# Substitutions in a nanobody against a polyketide cyclase/dehydrase

Target, a polyketide cyclase/dehydrase from Sordariomycetes: MPEIHESITIAAPPSQVWSVLMDLESWPKWNTFVSSIEVQPPHNELAVGSKQTITINKSQSYTNVVSVLQPEKELRWNGSILTPIIFDTKHWCLLEAVDDGRSTTFTQGERFSGILAPVAAAMGKLDELREGYVRMNEDLKRAVEAGKEQSLL

Starting nanobody (numbered sequentially, not by an antibody scheme): EVQLQASGGGLVQAGGSLRLSCAASGRTFSIILTAWFRQAPGKEREFVTAIVASTGSTSYTDSVKGRFTISRDNAKNTVYLEMNSLKPEDTAVYYCATLTDLGAYLGSSDKAFAYWGQGTQVTVSS

Structure prediction before any mutation:
Amino acid sequence: MPEIHESITIAAPPSQVWSVLMDLESWPKWNTFVSSIEVQPPHNELAVGSKQTITINKSQSYTNVVSVLQPEKELRWNGSILTPIIFDTKHWCLLEAVDDGRSTTFTQGERFSGILAPVAAAMGKLDELREGYVRMNEDLKRAVEAGKEQSLL
Amino acid sequence: EVQLQASGGGLVQAGGSLRLSCAASGRTFSIILTAWFRQAPGKEREFVTAIVASTGSTSYTDSVKGRFTISRDNAKNTVYLEMNSLKPEDTAVYYCATLTDLGAYLGSSDKAFAYWGQGTQVTVSS
């Protein structure tokens, strides 16, 4: 099964990384890959079972459903085209405390399945997503670490 | 652009068989996947089966596995749905549709199936 796995170390505790990640309204300000993320009513924030519409590259939108939300540790969500037997995605964000809790290893991963997954891989779509997640990880690091600098004022 | 012509519906007794056809014309080389959907009176349209053009891989909704077979004839640009052991609950308008753009792996986008055939009625009497 095709899979993406991309990590980055952020010089901040998981609580600070999580705080930036959960501030969805600010995502367009720092995130150069995901241009918007909007939680669908009746929810107004991420929660297990919430649906959100995510737009990437300012043009490609999809809806996913949160399956796991563990503060400061783990966010998972799932998506599909029509049904999972055609195309299914499972996405995760993991925060692991390192350096005695002073830093965080942030990992984004995604697993693809369904009868279209091999086709998407062959067409280079998975490589495009991987590169986007690398960019988003770098953006998140910059945003979190810049927030630390602002607190010194 | 792709045009689709679905045909082969009709009235059949329970236990009978039908073969539906979905003939494609236009930019048929761009077709990534062809799918059959059905819509029974008072119900939402539902996925039935699909075939991937490049690999021949197939998928079936559970209620039709072992009874329905999707296949293709690339020389005729036609996808077939052989329906055997038909049941009254298979009664529906059947539609074929194509996926030509993988932007659709971006979740539940209606843009995934840009080209649809007109429906063909299948009626299974008890």

All structures and binding effects here were computed rather than measured, and may be mistaken.

## Step 1: Gly107→Tyr

Gly107→Tyr, in the binder's CDR3 loop, left the modelled interaction about the same. Glycine had only grazed target Tyr62, Thr63, Ser80 and Ile81, and tyrosine was just as loosely placed near target Gln40, Thr63 and Ser80. The added ring apparently found no firm seat. The starting nanobody remained the parent sequence, the best design so far.

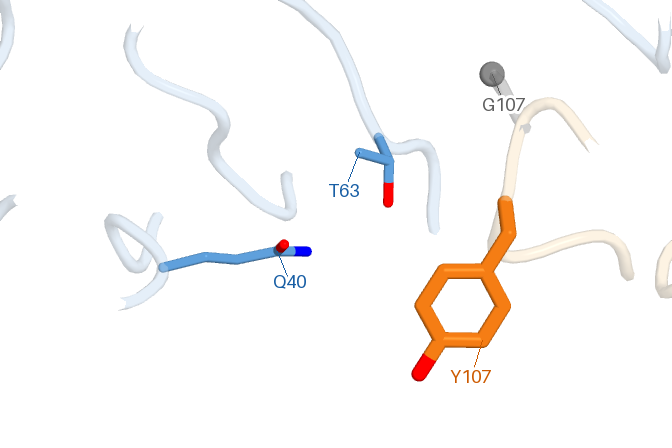
Gly107→Tyr near target Gln40 and Thr63, with the old binder laid onto the new pose, the old side chain gray, the new one orange and target residues blue. Each close-up shows one of several predicted models, with close polar atoms joined by dashes; the text goes by what most predictions agree on, which may be fewer bonds.

## Step 2: Leu99→His

With Leu99→His in CDR3, the nanobody was less likely to bind, by the model. Leucine had rested against Leu116 in a target helix, whereas histidine made no lasting contact. A polar ring was probably a poor partner for this hydrocarbon surface, and leucine stayed.

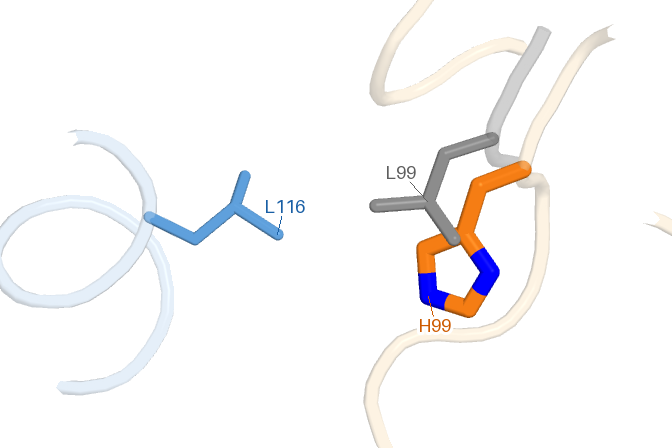
Leu99→His beside target Leu116.

## Step 3: Tyr105→Glu

The CDR3 substitution Tyr105→Glu made little difference to predicted binding and was not kept. Tyrosine had brushed target Ile81, and glutamate brushed target Ser61 instead. That a charged side chain could replace an aromatic one suggested that the position contributed little in this parent sequence.

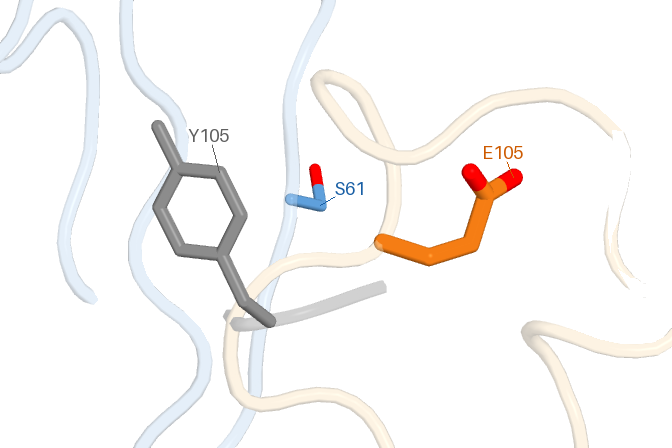
Tyr105→Glu near target Ser61, with the old binder overlaid on the new pose.

## Step 4: Leu106→Tyr + Gly107→Tyr

With Leu106→Tyr + Gly107→Tyr in CDR3, the modelled interaction got stronger. Binder Leu106 had leaned on target Tyr62, while Tyr106 lay against target Thr63. Binder Tyr107 replaced glycine's glancing contacts with packing against target Thr63, Val65, Asn78 and Gly79, and its backbone hydrogen-bonded to that of Thr63.

The unchanged binder Tyr105 also engaged, bonding to the backbone of target Ser61 and touching target Tyr62 and Ile81. Such backbone pairing is how a loop can join the edge of a β-sheet. Since Gly107→Tyr alone had been neutral, the gain apparently required Tyr106. The double variant became the parent sequence.

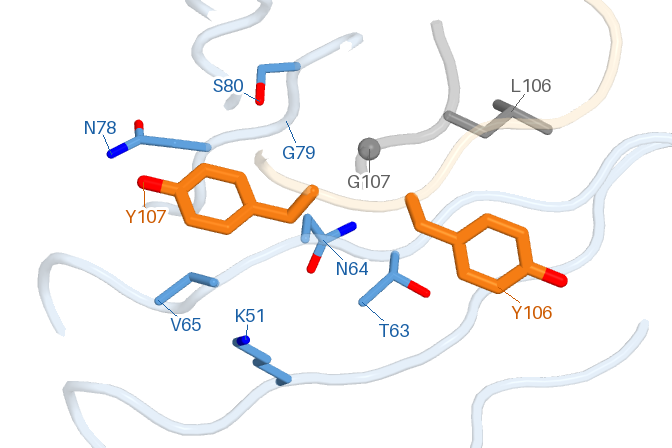
Leu106→Tyr + Gly107→Tyr near target Lys51, Thr63, Val65 and Asn78, with the old binder overlaid on the new pose.

## Step 5: Val52→Thr + Leu99→Tyr

Combining Val52→Thr + Leu99→Tyr weakened the modelled interaction. In CDR2, threonine kept valine's contact with target Ile115 but exchanged target Leu116 for Val119. Binder Tyr99 pressed against target Ile81 and Leu116, which leucine only skimmed in this parent sequence. Hydroxyl groups or extra bulk may have suited this nonpolar patch poorly, but neither substitution was tested alone. Both were dropped.

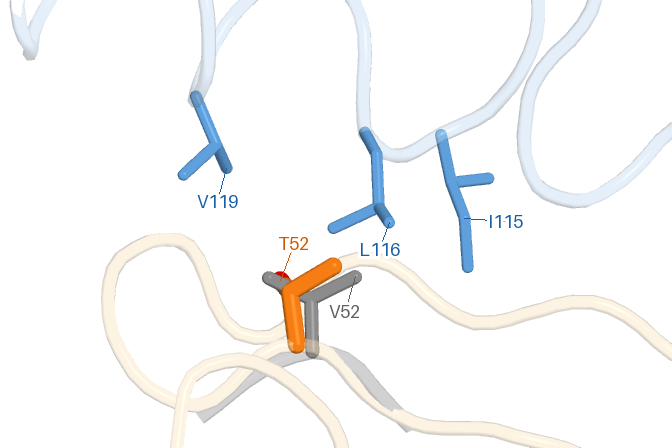
Val52→Thr beside target Ile115, Leu116 and Val119.

## Step 6: Phe113→Trp

Phe113→Trp, late in CDR3, made binding less likely, by the model. Phenylalanine had covered target Leu82, while tryptophan met target Ile81. The binder's framework Phe47 also left Leu82, picking up target Thr83 and Ile85. The larger ring seemed to disrupt the aromatic cluster around that leucine, and phenylalanine was retained.

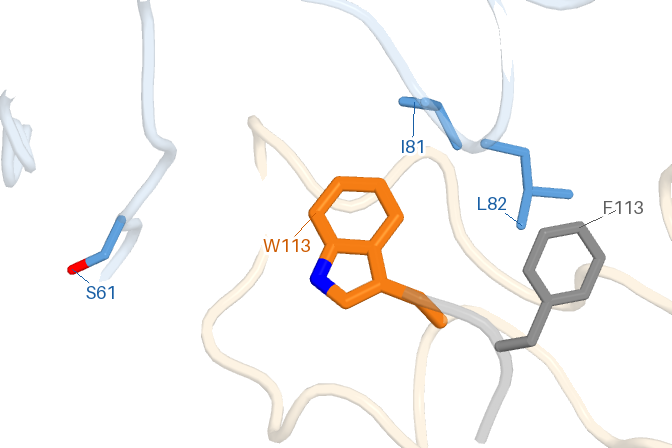
Phe113→Trp with target Ser61, Ile81 and Leu82.

## Step 7: Leu33→Met

After Leu33→Met in CDR1, the nanobody was more likely to bind, by the model. Methionine preserved leucine's contact with target Leu116 and also reached target Ile86. Its longer, flexible side chain plausibly helped bridge the helix and a neighbouring hydrophobic loop. Met33 joined the parent sequence.

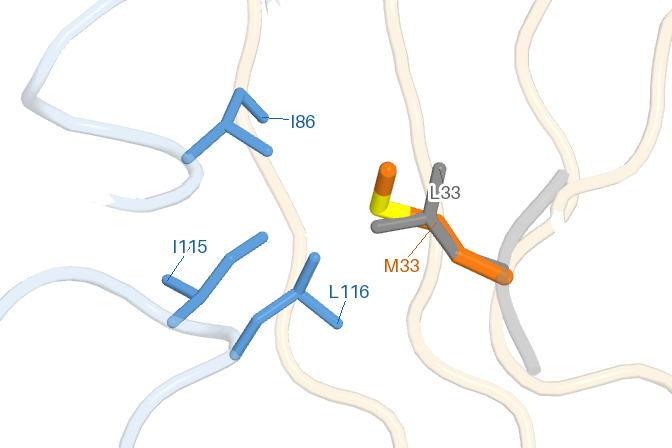
Leu33→Met among target Ile86, Ile115 and Leu116.

## Step 8: Ile32→Phe

Next door in CDR1, Ile32→Phe made the modelled interaction much weaker and was discarded. Both side chains touched target Met123, but the CDR3 contacts differed: binder Gly103 and Tyr105 lost their backbone bonds to target Ser61, and binder Tyr106 left target Thr63. Making room for the ring may have pushed CDR3 out of alignment with the strand.

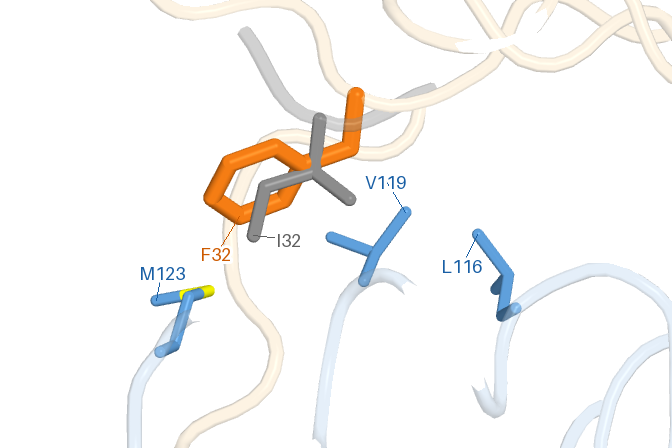
Ile32→Phe near target Leu116, Val119 and Met123.

## Step 9: Tyr105→Met

Tyr105→Met left the nanobody far less likely to bind, by the model. Tyrosine had paired with the backbone of target Ser61 and Thr63 while nestling against target Tyr62, Ile81 and Phe87. Methionine kept only the Ile81 and Phe87 contacts, and binder Tyr107 and Ser109 lost backbone bonds too.

The ring probably held the main chain in place for pairing. Glutamate had been tolerated here in step 3, but before that pairing existed, so a position's importance could depend on its neighbours. Tyrosine stayed.

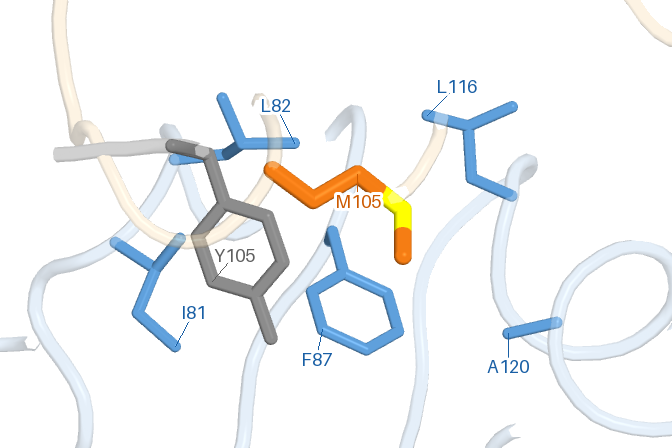
Tyr105→Met near target Ile81, Leu82 and Phe87, with the old binder overlaid on the new pose.

## Step 10: Ser108→Gly

The modelled interaction grew stronger with Ser108→Gly in CDR3. Glycine kept the hydrogen bond from its backbone to target Ser80 but gave up serine's bond to the backbone of target Leu82. Meanwhile, binder Leu99 reached target Ile81, and binder Tyr105 traded target Phe87 for packing against Thr63 and a hydrogen bond to Asn64. Glycine's wider range of backbone angles may have let the loop settle more comfortably. It was carried forward.

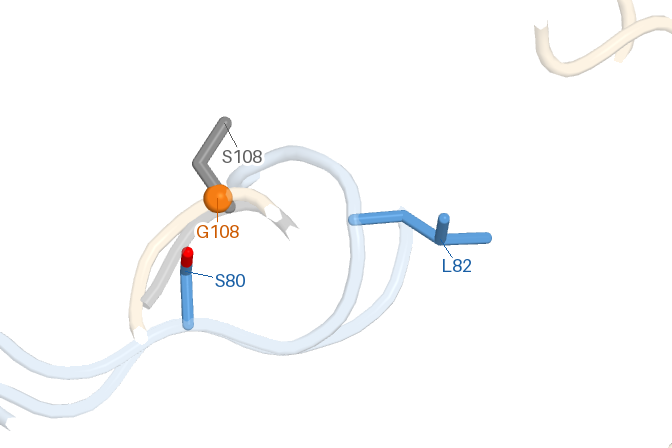
Ser108→Gly beside target Ser80 and Leu82.

## Step 11: Ala104→Gly

Ala104→Gly, in the same loop, sharply weakened the modelled interaction. Both residues merely grazed target Ser61 and Tyr62, so their own contacts did not explain the result. However, binder Gly103 lost its backbone bond to Ser61, and binder Tyr105 lost its new packing against target Thr63 and bond to target Asn64. Alanine, which was retained, probably restrained the loop in a useful shape.

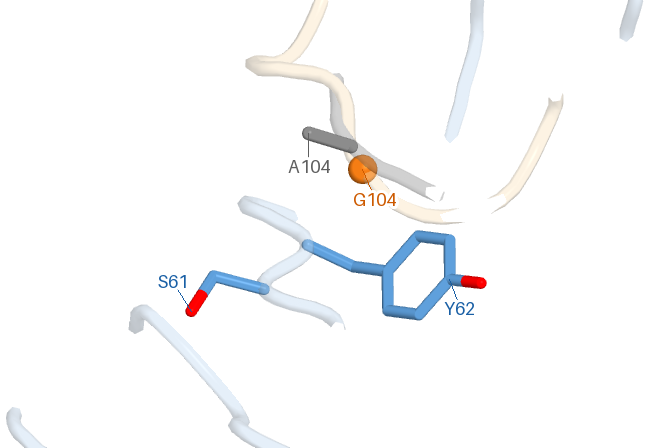
Ala104→Gly beside target Ser61 and Tyr62.

## Step 12: Met33→Leu

The reversal Met33→Leu left the nanobody about as likely to bind, by the model. Leucine lacked methionine's contact with target Ile115 but now reached both target Ile86 and Leu116. Methionine's advantage in step 7 therefore seemed to depend on the surrounding sequence. The parent sequence kept Met33.

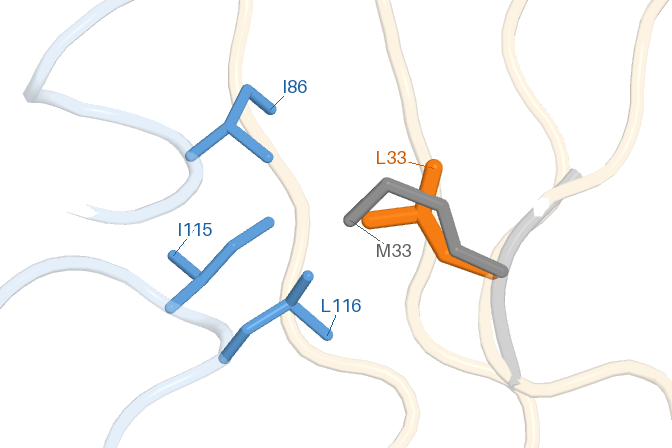
Met33→Leu among target Ile86, Ile115 and Leu116.

## Step 13: Leu102→Met + Ala104→Gly

With Leu102→Met + Ala104→Gly in CDR3, the modelled interaction became far weaker. Leucine had touched target Ala120 and Met123, with its backbone bonded to target Tyr62. Methionine lost that bond and lay against target Phe87, Leu116 and Ala120. Binder position 104 remained peripheral, and binder Gly103 again lost its bond to target Ser61. Ala104→Gly alone had caused a large decline, so methionine was not necessarily at fault. Neither was kept.

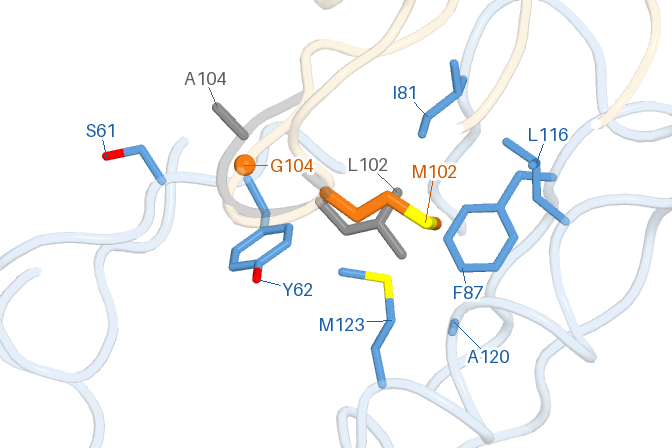
Leu102→Met + Ala104→Gly near target Ser61, Tyr62, Phe87, Leu116, Ala120 and Met123.

## Step 14: Tyr106→Leu

Reverting with Tyr106→Leu made binding much less likely, by the model. Tyrosine had lain across target Lys51 and Thr63, but the pose shifted and leucine ended up against target Phe87, Ala120 and Lys125. The backbones of binder Leu102 and Gly103 lost their hydrogen bonds to the strand. A broad ring with a polar tip probably suited that fairly polar strand surface better than leucine did. Tyr106 remained.

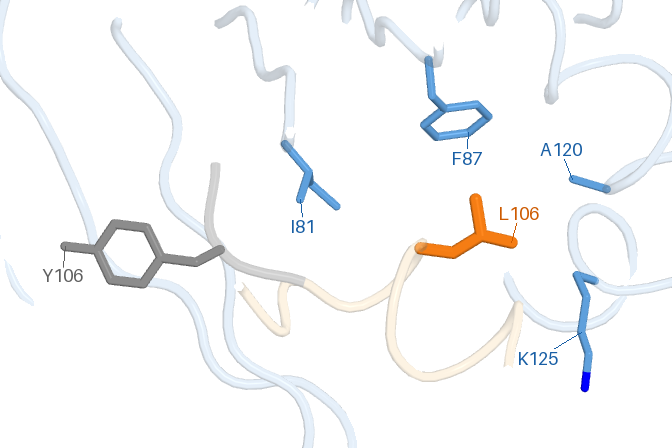
Tyr106→Leu near target Ile81, Phe87, Ala120 and Lys125, with the old binder overlaid on the new pose.

## Step 15: Leu102→Ile

Leu102→Ile greatly weakened the modelled interaction and was rejected. Isoleucine added target Phe87, Leu116 and Val119 to leucine's packing partners, yet lost the hydrogen bond from its backbone to target Tyr62. Binder Gly103 also came unpaired from target Ser61. Isoleucine branches right beside the main chain, which may have distorted the loop at a cost that extra hydrophobic contact could not repay.

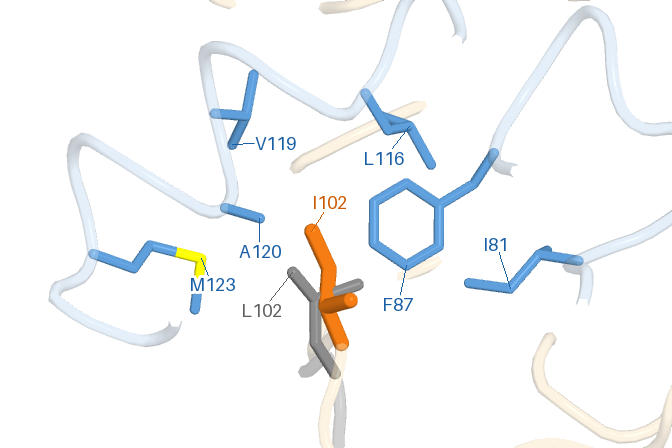
Leu102→Ile among target Phe87, Leu116, Val119, Ala120 and Met123.

## Step 16: Leu99→Ile

Under Leu99→Ile, the modelled interaction held steady. Both isomers rested against target Ile81. Unlike binder position 102, this one made no backbone bond to the target, which perhaps left it more tolerant of branching. The parent sequence was unchanged.

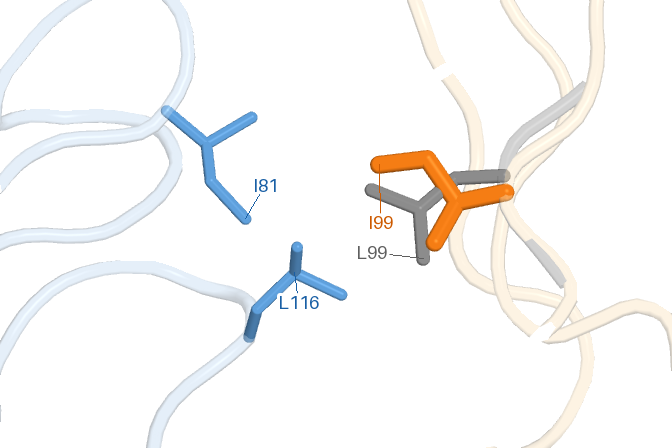
Leu99→Ile near target Ile81 and Leu116.

## Step 17: Tyr107→Gly

After Tyr107→Gly, the nanobody was far less likely to bind, by the model. Tyrosine had spread over target Val65, Asn78, Gly79 and Ser80 and paired with the backbone of target Thr63. Glycine made only faint contacts, and binder Ser109 lost its backbone bond to target Leu82. Together with steps 1 and 14, this suggested that binder Tyr106 and Tyr107 worked cooperatively, with neither sufficient alone. Tyr107 stayed.

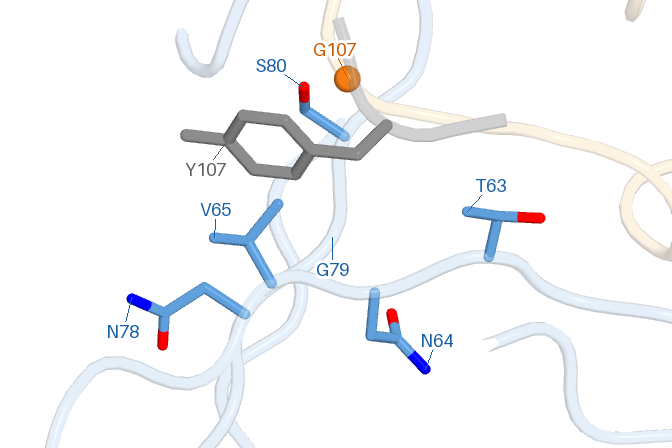
Tyr107→Gly near target Thr63, Val65, Asn78, Gly79 and Ser80, with the old binder overlaid on the new pose.

## Step 18: Leu102→Met + Gly103→Lys

Leu102→Met + Gly103→Lys left predicted binding essentially unchanged, and the pair was not adopted. Methionine again exchanged target Met123 for Phe87 and Leu116, but this time kept the bond to target Tyr62. Lysine preserved glycine's backbone pairing with target Ser61 and added contact with target Gln60. These side chains were probably tolerated because the backbone bonds survived, which also pointed to Ala104→Gly as the main liability in step 13.

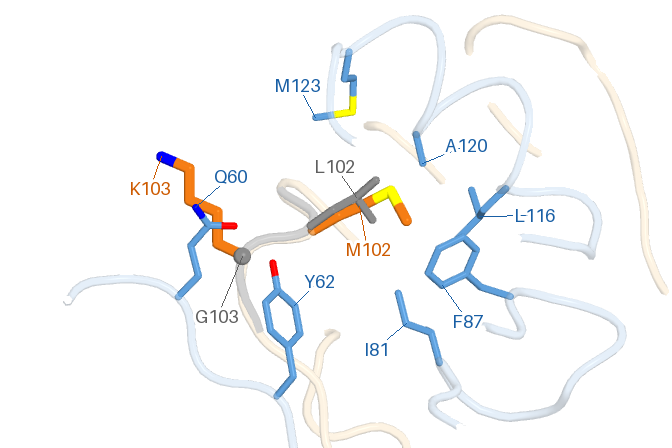
Leu102→Met + Gly103→Lys near target Gln60, Tyr62, Phe87, Leu116, Ala120 and Met123.

## The resulting nanobody

The best design carried Leu33→Met + Leu106→Tyr + Gly107→Tyr + Ser108→Gly. By the model, it was far more likely to bind than the starting nanobody, and its interface was predicted with confidence.

Final sequence: EVQLQASGGGLVQAGGSLRLSCAASGRTFSIIMTAWFRQAPGKEREFVTAIVASTGSTSYTDSVKGRFTISRDNAKNTVYLEMNSLKPEDTAVYYCATLTDLGAYYYGSDKAFAYWGQGTQVTVSS

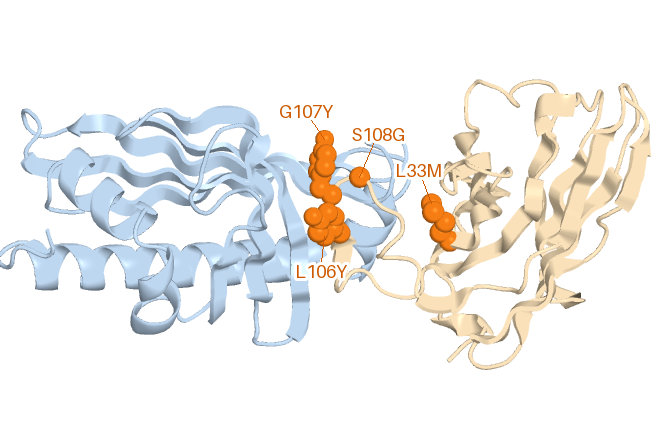
The whole final complex, with the target pale blue, the binder pale orange and side chains that differ from the start as orange spheres.

## What this target wanted from a binder

Above all, the predictions favored a CDR3 whose backbone paired with the target. Binder Gly103, Tyr105 and Tyr107 bonded along the strand bearing target Ser61 and Thr63, while binder Gly108 and Ser109 held target Ser80 and Leu82. This arrangement fared best with tyrosines at binder positions 105, 106 and 107, alanine at 104 and glycine at 108. Leucine suited position 102, and methionine there was tolerated alongside lysine at 103.

The predictions also favored hydrophobic cover for the target's Ile81, Leu82 and Ile86 and its surface from Ile115 to Met123. On the binder, this meant isoleucine at 32, methionine or leucine at 33, leucine or isoleucine at 99 and phenylalanine at 113. Binder Val52 and the framework residues Phe37 and Phe47 added to that cover, though their contributions were never isolated.

The binder changes to avoid, by the model, were bulkier rings at 32 and 113, histidine at 99, isoleucine at 102, glycine at 104 and the loss of any of the three adjacent tyrosines once the loop had paired. Threonine at 52 with tyrosine at 99 was disfavored as a combination. Every large predicted decline came with lost backbone hydrogen bonds between CDR3 and the target, even where side chains had gained contacts.